# Shaping a minibinder for a chalcone isomerase family protein

Target, a chalcone isomerase family protein from Alteromonadales (possibly a single domain of it): MKQLITALVLVLGLTQAAFAKEVAGVKIPDSIKAGDAELALNGAGLREKFMFDVYVGGLYLGQKTSDAAKVINADEPMAIKLHMLRDVSGEKMVNATREGFENATNGNTATIQNKIDSFLAVFGDEATENNVYDMVYVPGKGVEVYVNGKLSNTIEGTDFKKALFGIWLSDKPAQESLRDEMLGS

Starting design, a 68-residue minibinder: SEHSEEEQREFIAFMLGNGLSREQAELGLRVYLDSPKPRSEEERRQAMEFIVRAYRDGTFERILLRAQ

Structure prediction before any mutation:
């Protein structure tokens, strides 16, 4: 009796501790970790392509802001989460992401091209519905790339971090409405 | 690889049959091919009908903005 009640409270406590915002039928956690830092959800929105909702994108920060340049340029813990809403071929994910890097850097990708190529490998043959990609920036370490909670790669350098976050948050974002939603606007 | 030549021809024929020009149909096809693959024949038809409505409603520019 006592042990069952204790176990139930622990289960309920865990579900309550993982508070979530629902976007397009998907629960997006209110917080995640970057190293020792606890990050709060700053905002989340939908990536749309043609008539399809492709993924939910979320931005996680230590302190909320709507200032894109501050987020892009800060050497602070932060993360972007992508939660897939449908299957997308790896080729299409790579092509869209490569274009995102070009736009975010105004075509100046040469010095980080090896890092970009390393990141793009994360998509494999297909990004399947409900796959989750977390790009977690840890100062002094780099961008940790998680697939469904499992660390896949760590890519060093603030140059890469700025370009990567710029895909969603720069003046030439993947999608303006998604940038605005991620920034809490 | 995700869209056969037959599917592409059917796409063009559908657009022409709904009053789009060849140029409009080919632009719509490029948008369609760059998007995620439809899950079913029903979703495919919905996608084609969406493009037709966008031309008729004068909202095709929004489709181009959504392409990337």
């Amino acid at each position: 009796m006592k042990q069952l009640i204790t176990a139930l409270v622990l289960v309920l406590g865990l579900t309550q501790a993982a508070f979530a915002k629902e976007v397009a039928g998907v629960k997006i956690p209110d917080s995640i970790k970057a190293g020792d830092a606890e990050l709060a959800l700053n905002g989340a929105g939908l990536r749309e392509k043609f008539m399809f909702d492709v993924y939910v994108g979320g931005l996680y920060l230590g302190q909320k802001t709507s200032d894109a340049a501050k987020v892009i340029n800060a050497d602070e813990p932060m993360a972007i989460k992508l939660h897939m809403l449908r299957d997308v071929s790896g080729e299409k994910m790579v092509n869209a992401t490569r274009e995102g890097f070009e736009n975010a850097t105004n075509g100046n990708t040469a010095t980080i091209q090896n890092k970009i190529d390393s990141f793009l490998a994360v998509f494999g043959d297909e990004a399947t519905e409900n796959n989750v990609y977390d790009m977690v920036y840890v100062p002094g370490k780099g961008v940790e790339v998680y697939v469904n909670g499992k660390l896949s790669n760590t890519i060093e350098g603030t140059d890469f971090k700025k370009a990567l976050f710029g895909i969603w948050l720069s003046d030439k974002p993947a999608q303006e409405s998604l940038r605005d939603e991620m920034l809490g606007s | 690889s995700e869209h056969s030549e037959e599917e592409q021809r059917e796409f063009i024929a559908f657009m022409l049959g709904n009053g789009l020009s060849r140029e409009q149909a080919e632009l719509g096809l490029r948008v369609y091919l760059d998007s995620p693959k439809p899950r079913s024949e029903e979703e495919r038809r919905q996608a084609m009908e969406f493009i037709v409505r966008a031309y008729r409603d004068g909202t095709f520019e929004r489709i181009l903005l959504r392409a990337q």

The site on the target combines a hydrophobic patch, F50, M51 and F52, with charged residues such as K49, R86, K92 and E129. The binder meets it mainly with helix 2, helix 3 and the loop between them. All structures and outcomes here come from a model's predictions, and none from an experiment.

Each variant is compared with the parent sequence, meaning the best design up to that point. Substitutions are always in the binder. Both chains start with an F50, so the owner is named each time.

## The central loop and helix 3

Q: What does P36F do?

A: Predicted affinity is far lower. In the parent sequence, the binder's loop residue P36 nestles among target K49, F52, R86 and V88. With phenylalanine there, the model cannot place the binder reliably. Proline is compact and restricts the backbone, so replacing it may both crowd this spot and loosen the loop.

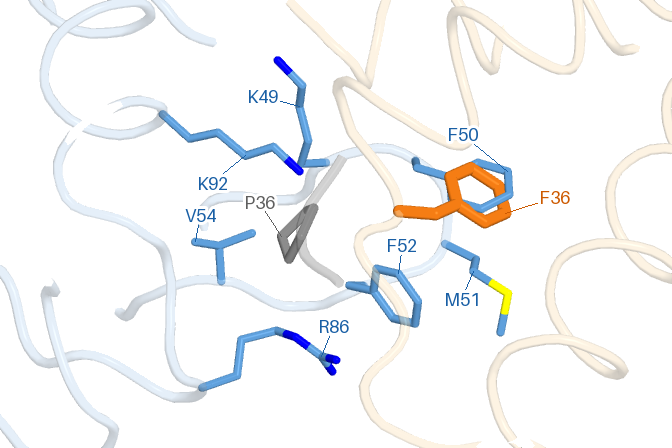
P36F, superimposed on the parent's pose, near target K49, F50, M51, F52, R86 and K92, with the old side chain gray, the new one orange and target residues blue. Dashes in these pictures mark polar contacts in a single prediction; a bond that most other predictions lack is treated as absent in the text.

Q: How does A47M in helix 3 fare?

A: It ranks level with the parent sequence and is not kept. Alanine reaches only target F50, while the longer methionine also reaches M51 and F52. However, binder P36 loses contact with target V88, which may offset the wider coverage.

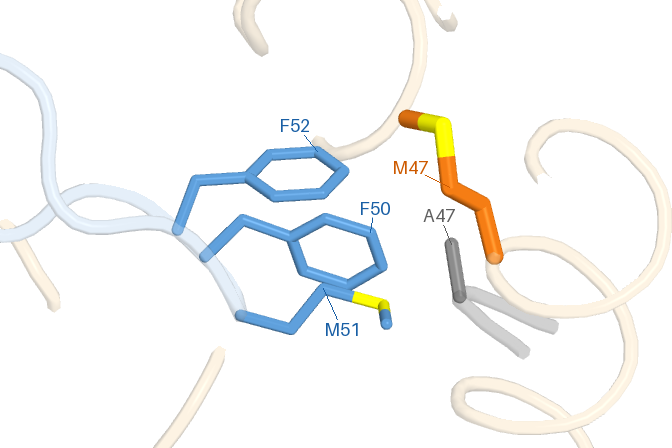
A47M with target F50, M51 and F52.

Q: What follows from S35H in the loop?

A: The predicted effect is strongly negative. Binder S35 lies against target F50, and its backbone forms a hydrogen bond with K92. The histidine variant has no dependable modelled placement. A plausible reading is that a ring needs more room than this position offers.

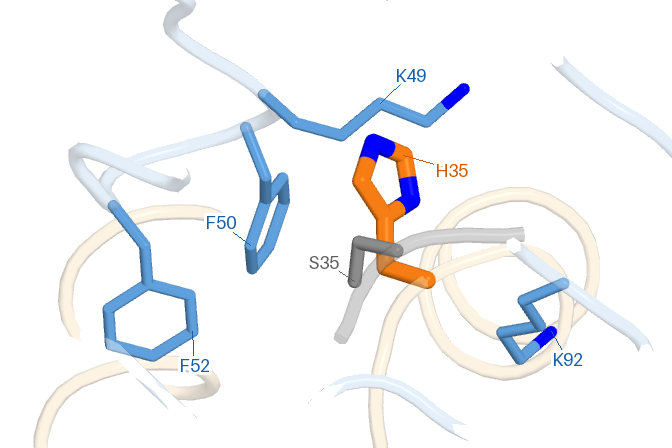
S35H with target K49, F50, F52 and K92.

Q: What is the effect of E43D in helix 3?

A: By the model, this variant is much less likely to bind. Binder E43 rests against target F52 and forms a salt bridge with R86, whereas the docking becomes uncertain with D43. Aspartate keeps the charge but is one methylene shorter, so it may be unable to serve both partners. It is also less favorable in a helix.

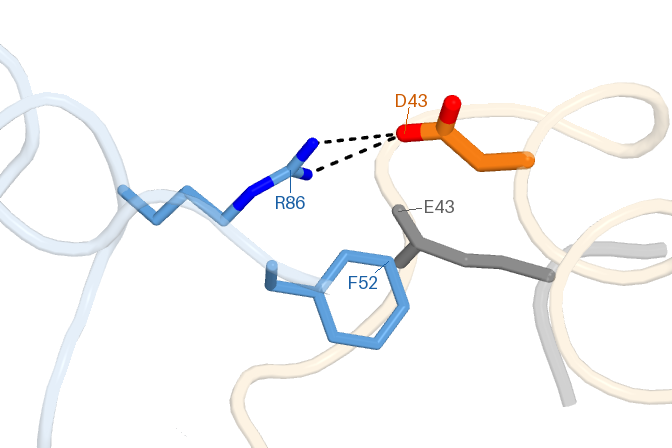
E43D with target F52 and R86.

## The C-terminal tail and the hydrophobic patch

Q: How does A67R in the tail compare?

A: Predicted affinity is essentially unchanged. The backbone hydrogen bond from binder A67 to target K49 gives way to a glancing contact with target R47, and binder L64 now meets target F50. The tail seems able to rearrange at little cost.

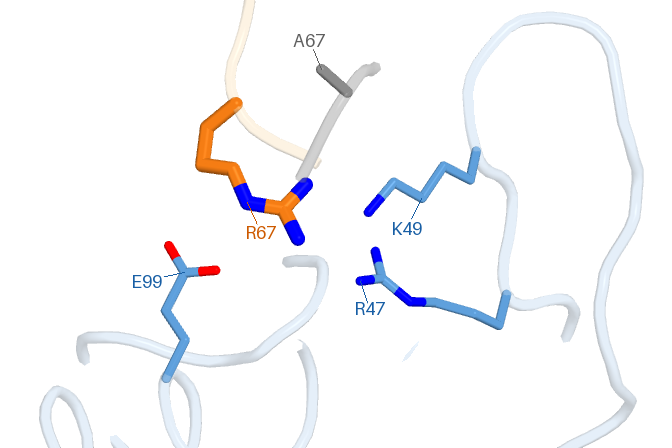
A67R, with the earlier binder superimposed on the new pose, near target R47, K49 and E99.

Q: And A67H?

A: The ranking stays about the same. Binder H67 only brushes target K49 and lacks alanine's backbone hydrogen bond to it. Both substitutions give up that bond without penalty, which suggests it contributes little. A67 stays.

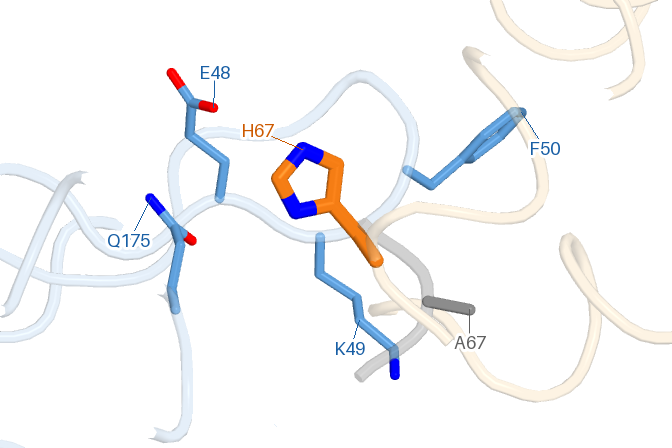
A67H with target E48, K49, F50 and Q175.

Q: What happens with A47Y?

A: The result is a predicted loss. Like methionine, tyrosine extends from target F50 to M51 and F52, and binder P36 again loses target V88. This time binder I51 also loses target F50. The rigid ring may disturb its neighbors more than a flexible chain does.

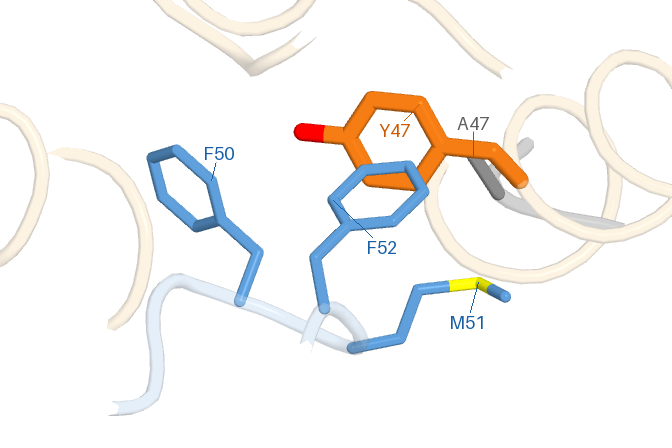
A47Y with target F50, M51 and F52.

## The loop and tail side chains

Q: What does P36D do in the loop?

A: It ranks far lower. Proline's contacts with target K49, F52, R86 and V88 give way to a complex that the model cannot settle on. An acid might seem suited to the nearby lysine and arginine, but it is a poor partner for F52 and V88. Since a large aromatic and a small acid both fare badly, proline's shape and backbone restraint probably matter.

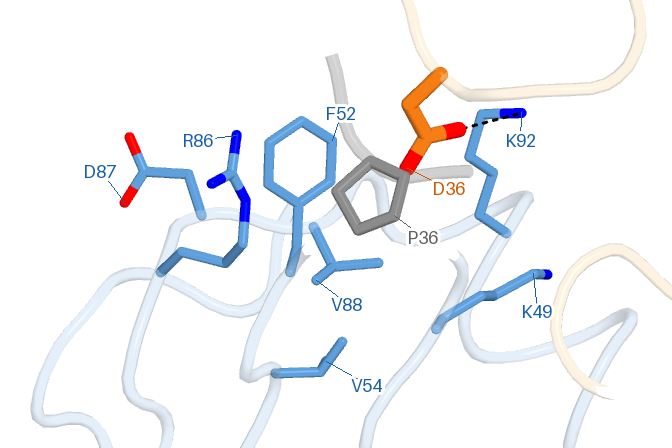
P36D with target K49, F52, V54, R86, D87, V88 and K92.

Q: What comes of Q68E at the C-terminus?

A: The predicted effect is neutral. Binder Q68 grazes target E99, while E68 grazes target R47 and K49 instead. The new neighbors suit a negative charge, but the contact is probably too light to matter.

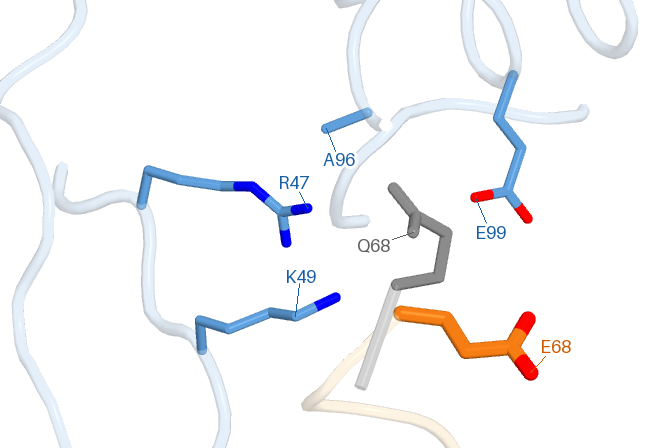
Q68E with target R47, K49, A96 and E99.

Q: How does A47M+R66E fare?

A: There is no clear predicted gain or loss, so the starting design remains the parent sequence. Binder M47 again spans target F50, M51 and F52. In helix 4, position 66 trades a faint contact with target R47 for one with K49. Meanwhile, binder P36 loses target V88, and binder R39 no longer lies against target R86.

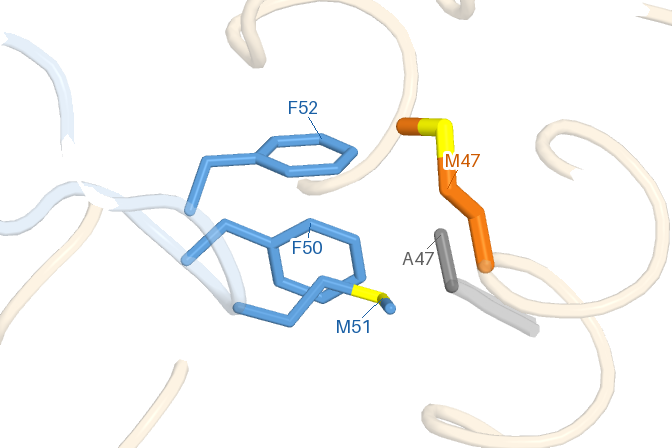
A47M, from the paired variant, with target F50, M51 and F52.

## Around target F50, M51 and F52

Q: What is the effect of P38F in the loop?

A: Predicted affinity is higher, and this variant becomes the parent sequence. Binder P38 only skims target R86, whereas F38 settles against target F52. Contact between the aromatic side chains is a likely source of the gain.

The surroundings adjust too. Binder H3 gains a hydrogen bond to target K92, and binder K37 lies against target D87 with a hydrogen bond between their backbones. Binder S35 loses target F50, and binder P36 loses target K49 and V88. Unlike P36, this proline starts with little contact to give up.

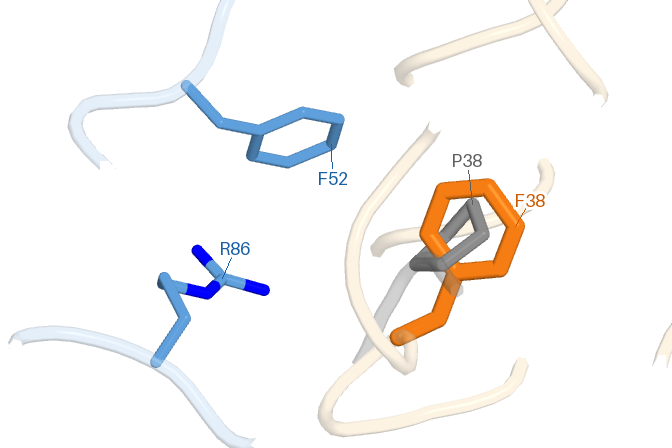
P38F with target F52 and R86.

Q: What does L33F+F50Y do?

A: It ranks alongside the parent sequence and is not carried forward. Position 33, in helix 2, keeps its hydrogen bond to target K92, as expected for a bond made by the backbone. In helix 3, binder Y50 covers target F50 and M51 just as phenylalanine does. Binder K37 gains contact with target E126, and binder R66 gains a hydrogen bond between its backbone and that of target F50, but neither brings a net benefit.

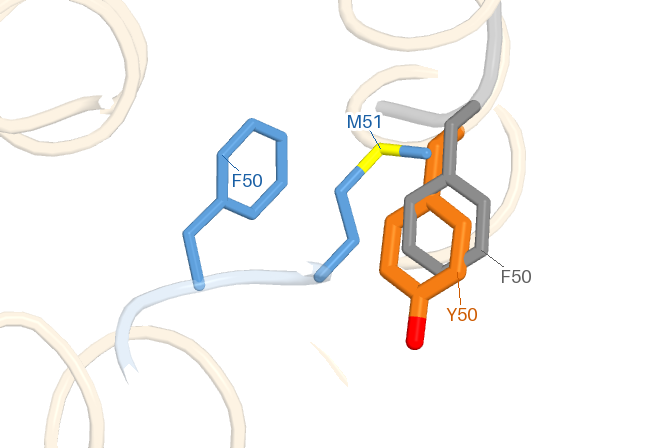
F50Y, from the paired variant, with target F50 and M51.

Q: How does A47M fare with F38 in place?

A: It ranks higher and joins the parent sequence. Methionine again extends the contact from target F50 to M51 and F52. Binder D34 now meets target F50, binder Q46 meets target M51, and the backbone of binder R66 bonds to target K49. Hydrogen bonds from binder H3 and S35 to target K92 disappear, as does the backbone bond between binder K37 and target D87.

The same substitution is neutral in the starting design, which differs only at position 38. F38 and M47 both touch target F52, so they may support each other, although methionine's own contacts do not explain the difference.

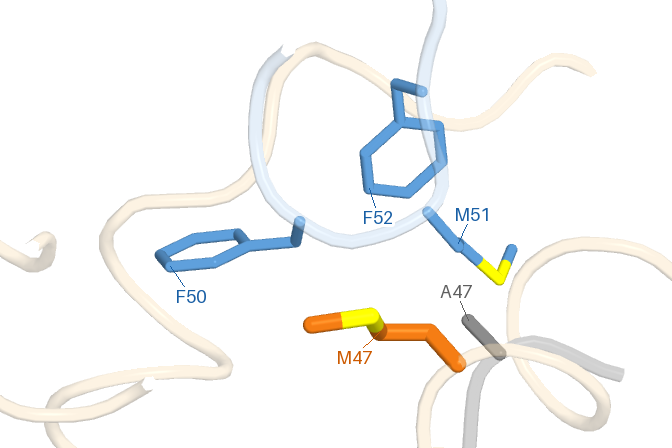
A47M with target F50, M51 and F52.

Q: What follows from S35M?

A: The predicted loss is large. In this parent sequence, binder S35 sits against target F52, and methionine reaches both F52 and target F50. Yet the recently gained contacts of binder D34, Q46 and R66 with target F50, M51 and K49, respectively, all vanish. As with histidine, extra bulk at position 35 appears to upset the surrounding fit.

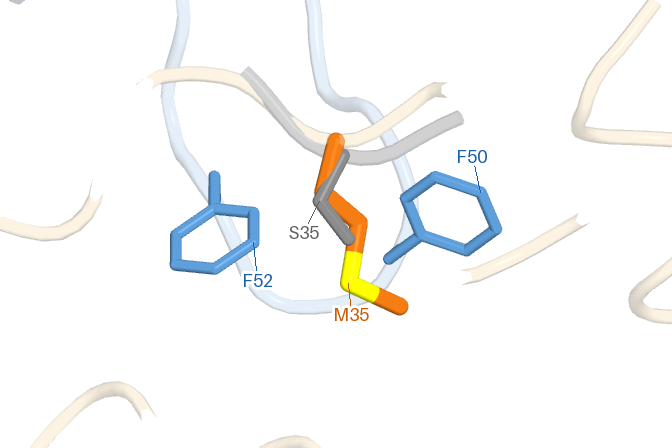
S35M with target F50 and F52.

## Helices 3 and 4

Q: What does I63L+R66E do in helix 4?

A: The model rates this variant more likely to bind, and both substitutions are carried forward. Binder L63 touches target F50, as isoleucine does. Binder E66 keeps the backbone hydrogen bond to target K49, adds a hydrogen bond to the backbone of target F50 and lies against that residue.

An acid may suit the neighborhood of target K49 better than arginine does, and leucine generally favors helices more than isoleucine. Neither substitution is tested alone, so the gain belongs to the pair.

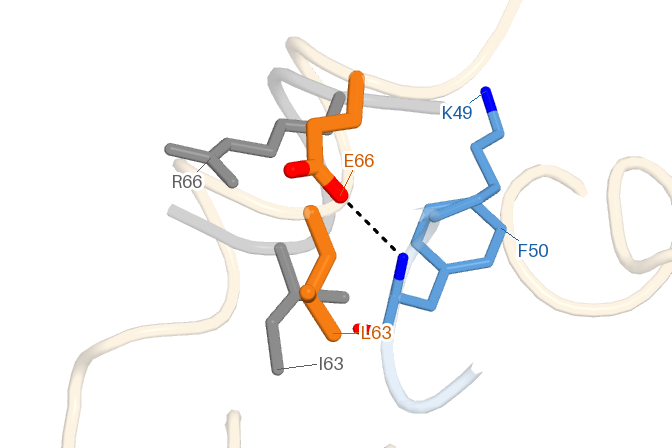
I63L+R66E with target K49 and F50.

Q: What about F50Y on its own?

A: Predicted affinity holds steady, and the binder keeps F50. Either ring lies against target F50 and M51. The added hydroxyl makes no new bond to the target, consistent with a position that mainly supplies an aromatic surface.

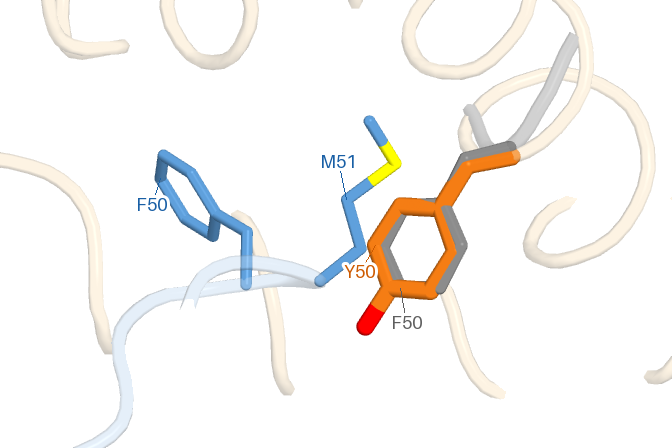
F50Y with target F50 and M51.

Q: What is the effect of E43R?

A: This variant ranks far lower, and the parent sequence stands. Binder E43 contacts target F52 and pairs with R86, but with arginine the model finds no reliable arrangement. Reversing the charge would put like charges where the salt bridge was. Together with E43D, this suggests that both charge and reach matter.

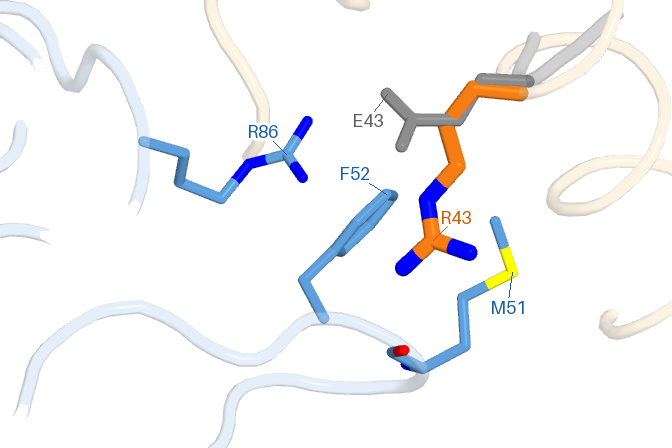
E43R, superimposed on the parent's pose, near target M51, F52 and R86.

## What this target wants from a binder

The best design carries P38F+A47M+I63L+R66E. It ranks far higher than the starting design, and the model is confident in its interface.

Final sequence: SEHSEEEQREFIAFMLGNGLSREQAELGLRVYLDSPKFRSEEERRQMMEFIVRAYRDGTFERLLLEAQ

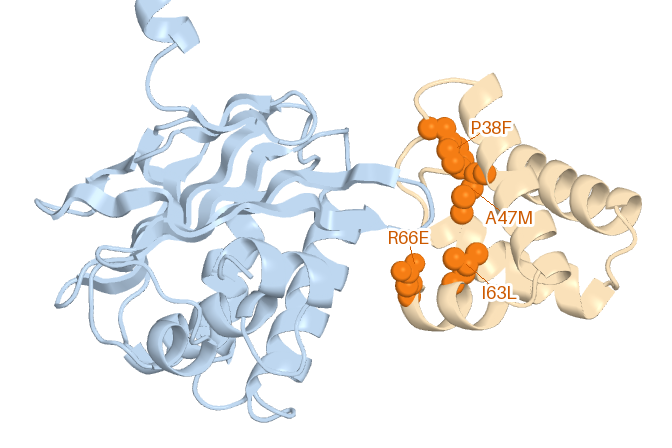
The whole final complex, with the target pale blue, the binder pale orange and side chains that differ from the start as orange spheres.

The predictions favor hydrophobic coverage of target F50, M51 and F52. On the binder, that means an aromatic ring at 38, flexible methionine at 47 once F38 is present, and either phenylalanine or tyrosine at 50. Binder L63 and E66, favored as a pair, add to the cover of target F50, with E66 also bonding to target K49.

They also favor keeping the binder's small S35, its compact P36, and E43, an acid long enough to meet both target F52 and R86. Salt bridges from binder E2, D34, K37 and R39 to target K92, K49, E126 and E129, respectively, surround the patch, though no variant tests them directly. Positions 67 and 68 tolerate the substitutions tried but show no predicted benefit.

By these predictions, the things to avoid are bulk at binder position 35, replacing P36, shortening E43 or reversing its charge, and tyrosine at 47, at least in the starting design.